Designing a minibinder against ArsD

The target is the arsenical resistance operon transcriptional repressor ArsD from Bacillus.

Target sequence: MKKLEVFDPAMCCPTGVCGPSVDPELTRIASALFLIEGKGFTVKRYNLASEPDVFIDNAKISQLLNEKGPSVLPIVLFNDEVVKEAAYPANDELAEWFEMDSSELSIKKSTNKLL

Starting binder sequence: GREEEAMYRLFARAVRRVARRLDGRDEAALRESPAAIRRARNFIRANLARFRHRVRGDPRLRRLLRRVA

A model of the two together, with the target as the first chain:
Amino acid sequence: MKKLEVFDPAMCCPTGVCGPSVDPELTRIASALFLIEGKGFTVKRYNLASEPDVFIDNAKISQLLNEKGPSVLPIVLFNDEVVKEAAYPANDELAEWFEMDSSELSIKKSTNKLL
Amino acid sequence: GREEEAMYRLFARAVRRVARRLDGRDEAALRESPAAIRRARNFIRANLARFRHRVRGDPRLRRLLRRVA
């Protein structure tokens, strides 16, 4: 069974919507992970500020933090192996790992949007 | 900012985890594996230089650190 774990830096909100501003990259990755989980895959996210102990308890994560410092975050594990450091995976990387089409990882906009 | 503060909180938590294990009075700490405590000690050692200045301003944490380091 395919499993993705994302170890996020300290942040207010993983969706990229934090107060009046929007971070499109965080929104993109949150949308992609939501769709992957909707397919029945296991997706976990951990935030350094709210779940700090997992960052020490995972040997691969703690080693990277010790060697490189917090700038190594985010770290992404796919089936317990490090696949990404210091960046979120692109939709085509995710599609490759989960054997999906990258078009499946974007939320489509309605053409009838009133505004 | 936020990242540095989160790393300091994690550092302080690691110090307290090891100190509780060495104290021997915390049942949950006694159940932690030797590997988990070893990882906490490694994290303390790897990050000490980053936080040395802040630790000087926190006498309680400094005392704990002397016991576990």
């Amino acid at each position: 069974m395919k499993k993705l774990e994302v170890f996020d830096p300290a942040m207010c909100c993983p969706t990229g919507v934090c107060g009046p501003s929007v971070d499109p990259e965080l929104t993109r990755i949150a949308s992609a992970l939501f769709l992957i989980e909707g397919k029945g895959f296991t997706v976990k996210r951990y935030n350094l500020a709210s779940e700090p102990d997992v960052f020490i308890d995972n040997a691969k994560i703690s080693q990277l933090l010790n060697e490189k410092g917090p700038s190594v975050l985010p770290i992404v594990l796919f089936n317990d192996e490090v696949v990404k450091e210091a960046a979120y995976p692109a939709n085509d990387e995710l599609a490759e790992w989960f054997e999906m089409d990258s078009s499946e990882l974007s939320i489509k906009k309605s053409t009838n949007k009133l505004l | 900012g936020r990242e540095e503060e989160a790393m300091y909180r994690l550092f302080a938590r690691a110090v307290r985890r090891v100190a509780r294990r060495l104290d021997g009075r915390d049942e949950a700490a006694l159940r932690e594996s030797p590997a988990a405590i070893r990882r906490a000690r490694n994290f303390i050692r790897a990050n000490l230089a980053r936080f040395r200045h802040r630790v000087r301003g926190d006498p309680r944490l400094r005392r704990l650190l002397r016991r576990v380091a």

All structures here are computed models of target and binder, and every outcome is a prediction drawn from them, not a measurement.

What does Arg2Pro/Asn42Glu do to the starting binder? Predicted affinity rises, so this mutant becomes the template, the design that mutations are made on and compared with. In binder helix 1, Pro2 gives up arginine's contact with target Ala10 but keeps Met11, whose backbone gains a hydrogen bond from binder Glu3. Binder Arg17 adds a salt bridge to target Asp53. Position 42, in helix 3, only grazes target Asn66 either way. Proline often suits the start of a helix, though either mutation could be responsible.

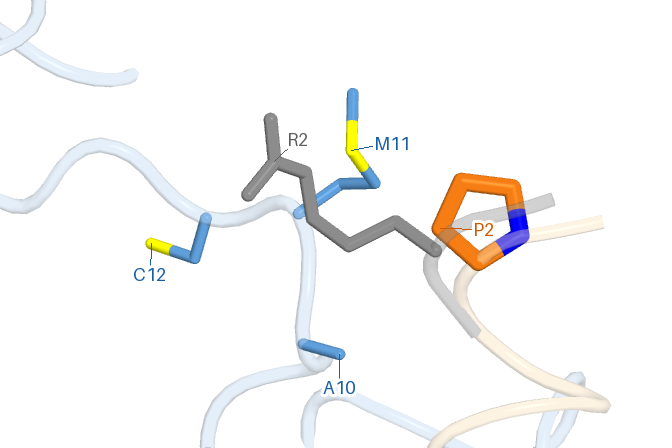
Arg2Pro beside target Ala10, Met11 and Cys12, with the old side chain gray, the new one orange and target residues blue. Throughout, dashed lines are the polar contacts of just the one model drawn; a bond that most other predictions lack is treated as absent in the text.

How does Leu10Phe/Asn47His compare? It scores far below the template. Leu10, in helix 1, lies against target Pro52 and Ile56, and phenylalanine also reaches Leu48 and Phe55. However, binder Glu3 loses target Pro9 and binder Ala6 loses Leu48, suggesting that the ring displaces its helix. His47 retains asparagine's hydrogen bond to target Asn66.

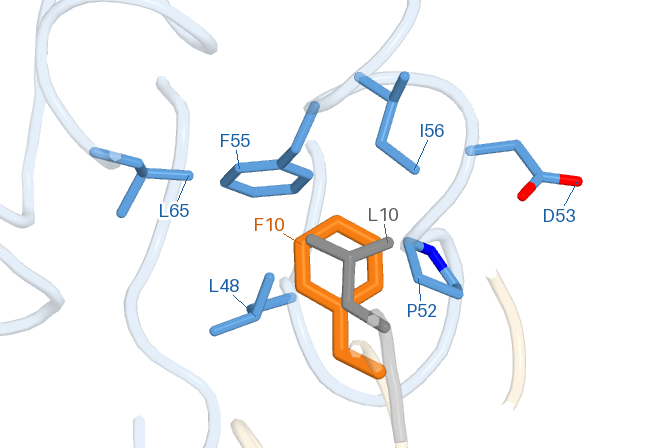
Leu10Phe among target Leu48, Pro52, Phe55 and Ile56.

What about Glu3Ser/Glu42Asp? Predicted binding is essentially unchanged, and the template stays. Glu3 touches target Pro9, Ala10 and Pro70 and hydrogen-bonds to the backbone of Ala10 and Met11. Serine keeps only the Ala10 hydrogen bond, so the rest appear dispensable here. Asp42 remains at the fringe of target Asn66.

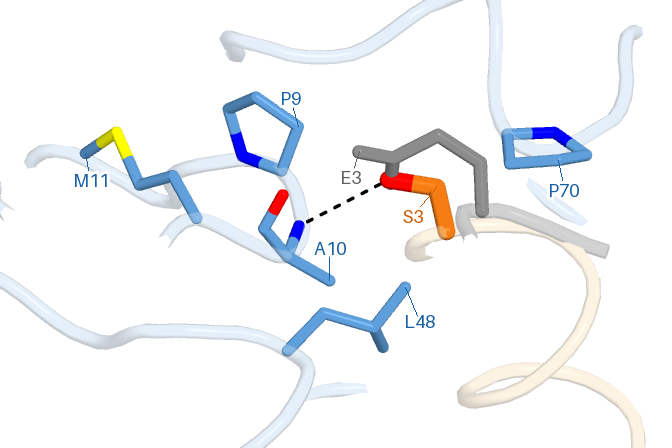
Glu3Ser near target Pro9, Ala10 and Met11.

What happens with Glu3Arg/Met7Ser? The modelled interface deteriorates sharply, and the binder cannot be placed reliably. Arginine cannot accept backbone hydrogen bonds as glutamate can, while serine is probably too small and polar to replace Met7, in helix 1, against target Leu48 and Pro70.

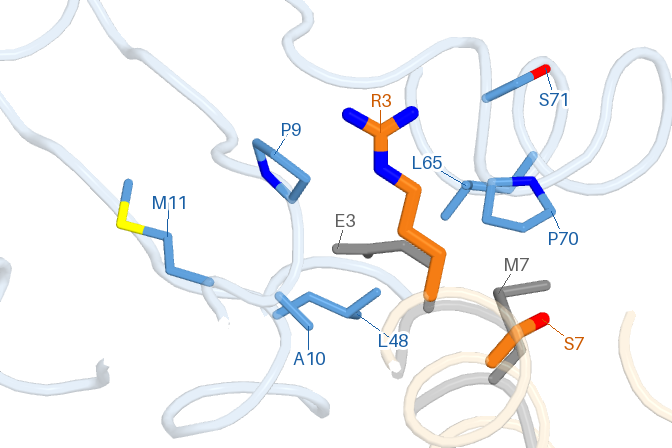
Glu3Arg/Met7Ser with target Ala10, Met11, Leu48 and Pro70.

How does Leu10Phe/Phe43Asp fare? Predicted affinity falls steeply. Phe43, in helix 3, rests on target Ile56, whereas aspartate hydrogen-bonds to Asn66 instead. Phe10 leaves target Pro52 and extends toward Ser62 and Leu65, and binder Arg39 loses target Asp57 and Ala59. The new polar contact seems a poor exchange for the original hydrophobic packing.

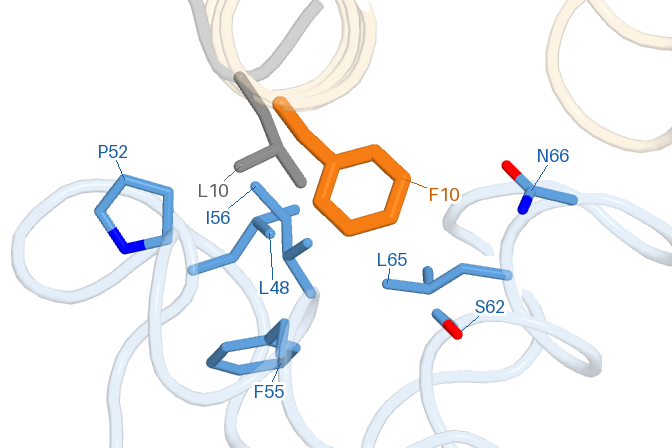
Leu10Phe with target Leu48, Phe55, Ile56, Ser62 and Leu65.

What is the effect of Ala49Pro/Phe51Leu? Predicted binding is stronger, and both mutations enter the template. Neither helix 3 position touches the target steadily, before or after. Elsewhere, binder Arg39 gains a hydrogen bond to the backbone of target Ile56, while binder Glu3 loses target Pro70. The contacts do not explain the gain, which may come from the binder's own conformation.

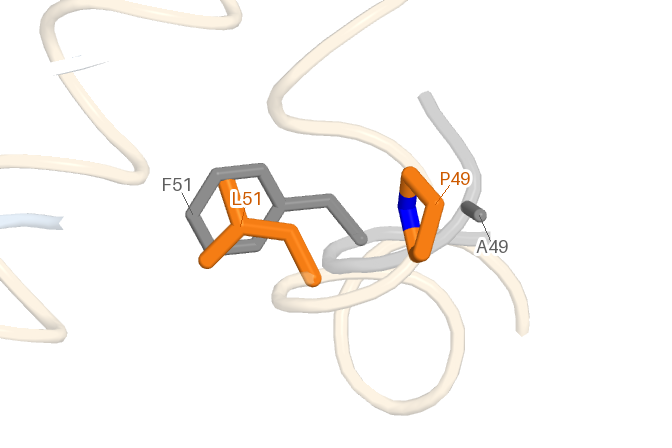
Ala49Pro/Phe51Leu, with no target residue close enough to draw.

Where does Pro2Trp/Ala46Asp land? It scores well below the template, and the binder shifts on the target. Bulky Trp2 lies on target Pro70 rather than Met11, and binder Glu3 loses its hold on target Pro9 and Ala10. In helix 3, Asp46 replaces alanine's packing against target Asn66 with a hydrogen bond. Pulling helix 1 away from the Ala10 loop is a plausible cost.

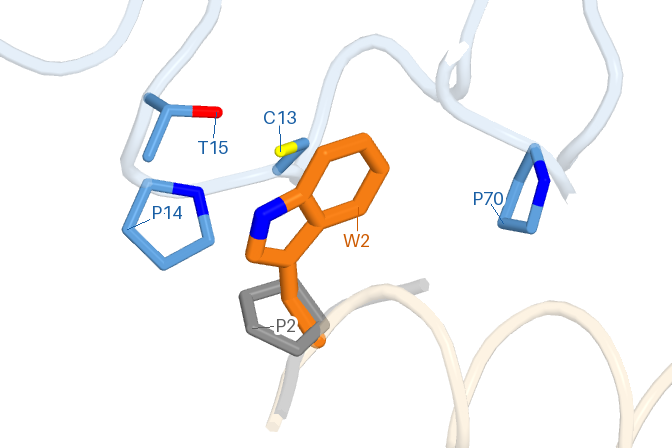
Pro2Trp near target Cys13, Pro14, Thr15 and Pro70, with the old binder laid onto the new pose.

What does Met7Tyr/Ala40Leu bring? The modelled interface improves, making this the new template. Tyr7 meets the same target residues that methionine now does, Leu48, Leu65 and Pro70, but with a broad, rigid ring. In helix 3, Leu40 packs against target Ile56, which alanine hardly reached, and binder Leu10 picks up target Leu48. Both mutations plausibly cover the hydrophobic surface more fully, though their shares cannot be separated.

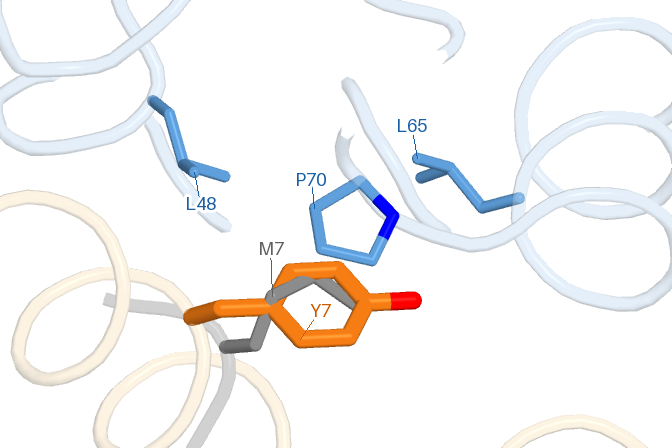
Met7Tyr against target Leu48, Leu65 and Pro70.

How does the binder respond to Ala14Met/Phe43Glu? Predicted binding is much weaker, with no dependable binding arrangement. Glutamate puts a charge where Phe43 covered target Ile56 and Leu65, a likely penalty. Ala14, in helix 1, only brushed Ile56, and whether methionine fits there remains unclear.

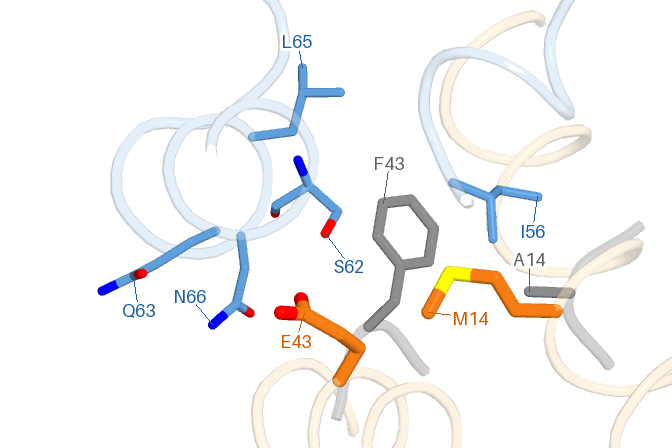
Phe43Glu/Ala14Met with target Ile56, Ser62, Leu65 and Asn66.

And Leu40Ile/Ala46Met? This mutant scores about level with the template and is not kept. Ile40 still lies on target Ile56, and Met46 on target Asn66. Both sites seem to accept another nonpolar shape without benefiting from it.

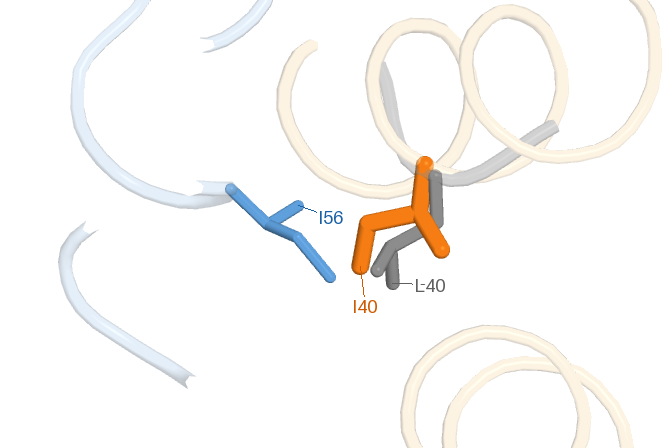
Leu40Ile beside target Ile56.

What comes of Arg13Met/Glu42Lys? Predicted affinity holds steady, so the template stands. In helix 1, Met13 exchanges arginine's salt bridge with target Asp53 for packing on Pro52 and Asp53, which may compensate. Position 42 still scarcely meets target Asn66, and its charge appears to matter little.

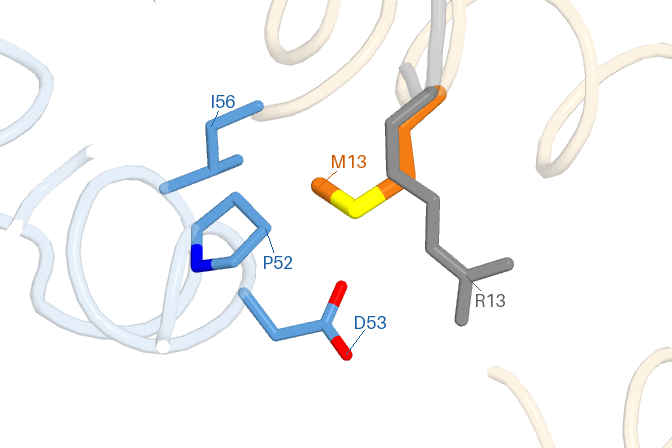
Arg13Met near target Pro52, Asp53 and Ile56.

What does Glu3Tyr/Tyr7Glu do? The swap is predicted to weaken binding greatly, and the binder's placement becomes uncertain. Glu7 would face the nonpolar target residues Leu48, Leu65 and Pro70, while Tyr3 lacks the carboxylate that bonded to the backbone of target Ala10 and Met11. Either mismatch could be to blame.

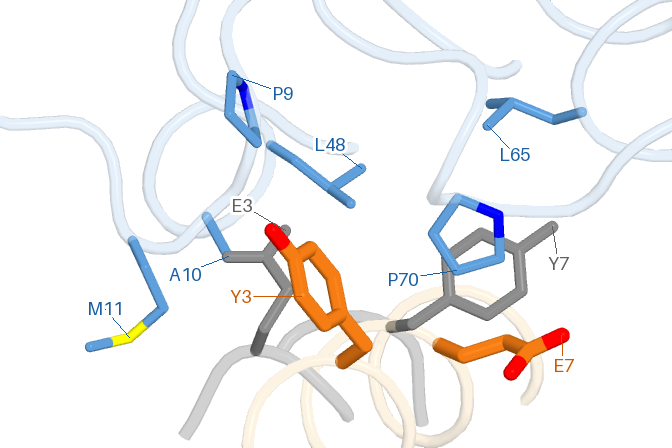
Glu3Tyr/Tyr7Glu with target Ala10, Met11, Leu48, Leu65 and Pro70.

How does Leu10Ile/Phe43Tyr score? It falls far below the template, and the model settles on no convincing complex. Isoleucine branches closer to the backbone than leucine and may fit poorly among target Leu48, Pro52 and Ile56. Tyrosine adds a hydroxyl to the ring that sat on target Ile56 and Leu65. Even conservative mutations can be costly in what appears to be a close fit.

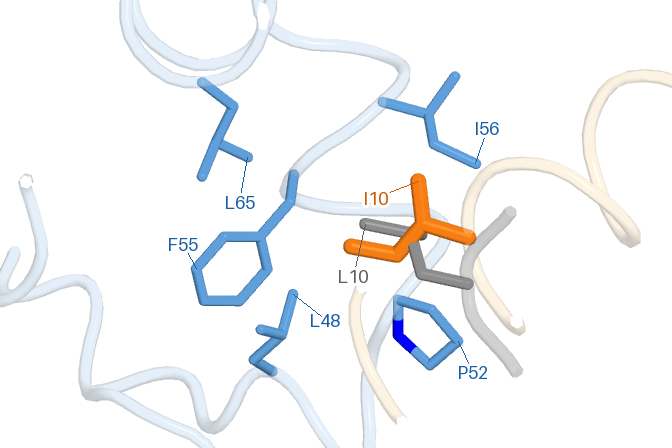
Leu10Ile among target Leu48, Pro52, Phe55 and Ile56.

What changes with Arg9Phe/Leu40His? The modelled interface is about as good as before, and neither mutation is retained. In helix 1, Phe9 just skims target Pro52, where arginine had no lasting contact. His40 takes over the packing on target Ile56, and binder Arg39 gains hydrogen bonds to the backbone of target Ile56 and Asp57. Position 40 thus seems to tolerate some polarity.

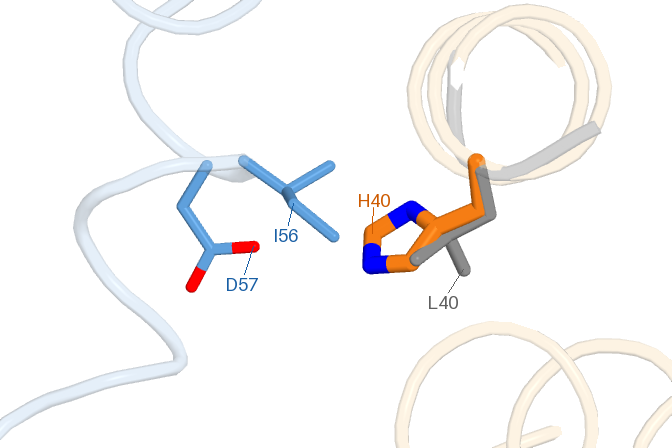
Leu40His beside target Ile56 and Asp57.

What follows from Arg13Pro/Arg50Glu? Predicted affinity drops sharply, and no trustworthy placement emerges. Since methionine was tolerated at position 13, proline's disruption of helix 1 is a likelier problem than the lost salt bridge to target Asp53. In helix 3, Arg50 touched target Gly69 and hydrogen-bonded to the backbone of Asn66, and glutamate cannot donate such a bond.

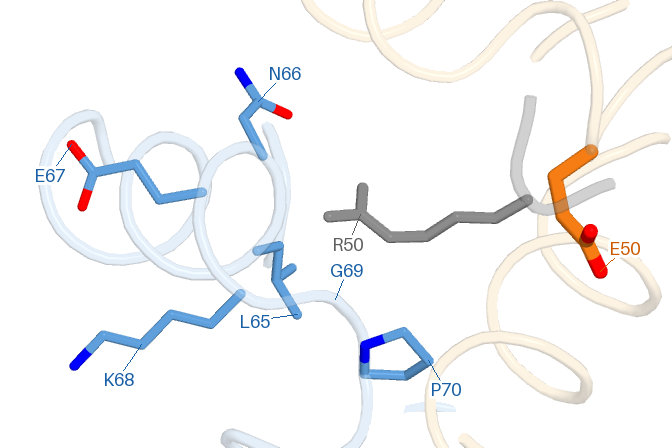
Arg50Glu near target Asn66, Glu67, Lys68 and Gly69, with the mutant laid onto the template's pose.

What is the result of Leu10Val/Phe43Leu? Predicted binding is far weaker. Val10 keeps target Leu48 and Ile56 but loses Pro52, and Leu43 keeps Ile56 but loses Leu65. Binder Ala6 also leaves target Leu48. Both replacements are hydrophobic, so the likely shortfall is in size and shape.

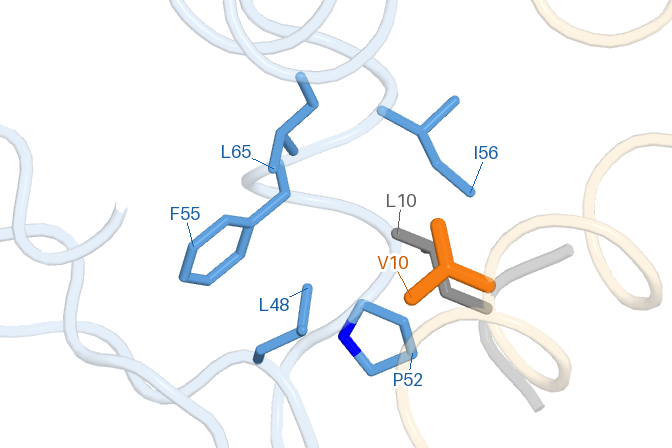
Leu10Val among target Leu48, Pro52, Phe55 and Ile56.

The best design overall carries Arg2Pro/Met7Tyr/Ala40Leu/Asn42Glu/Ala49Pro/Phe51Leu. Its interface is modelled with confidence, and its predicted binding is much stronger than that of the starting binder.

Final binder sequence: GPEEEAYYRLFARAVRRVARRLDGRDEAALRESPAAIRRLREFIRANLPRLRHRVRGDPRLRRLLRRVA

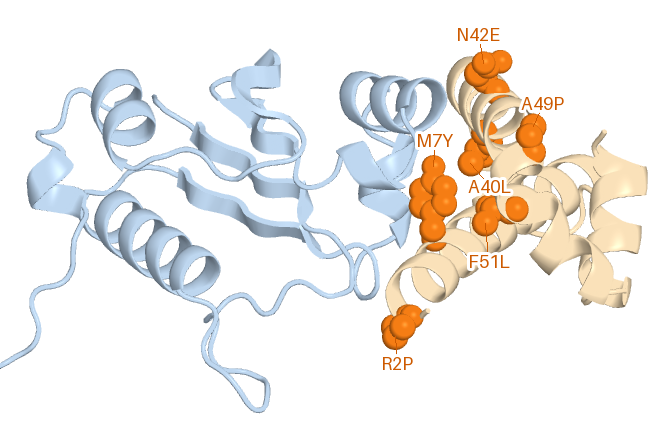
The final complex, with the target pale blue, the binder pale orange and side chains that differ from the start as orange spheres.

The predictions favor a binder whose helices 1 and 3 cover the hydrophobic patch of target Leu48, Pro52, Ile56, Leu65 and Pro70. They favor a large, mostly nonpolar side chain such as tyrosine at binder position 7, leucine at 10 and phenylalanine at 43. Every mutant altering 10 or 43 scores far lower, although always with another mutation present. Position 40 reaches Ile56 comparably with leucine, isoleucine or histidine.

Around that patch, the favored design sets binder Pro2 and Glu3 against the target's Ala10 and Met11, Arg13 and Arg17 near its Asp53 and Asp57, and the hydrogen-bonding Asn47 and Arg50 at its Asn66. Serine at 3, methionine at 13 or 46, and either charge at 42 appear acceptable. Within the limits of paired mutations, the predictions argue against acidic side chains at 7, 43, 46 or 50, bulky ones at 2 or 3, serine at 7, and proline in the middle of helix 1.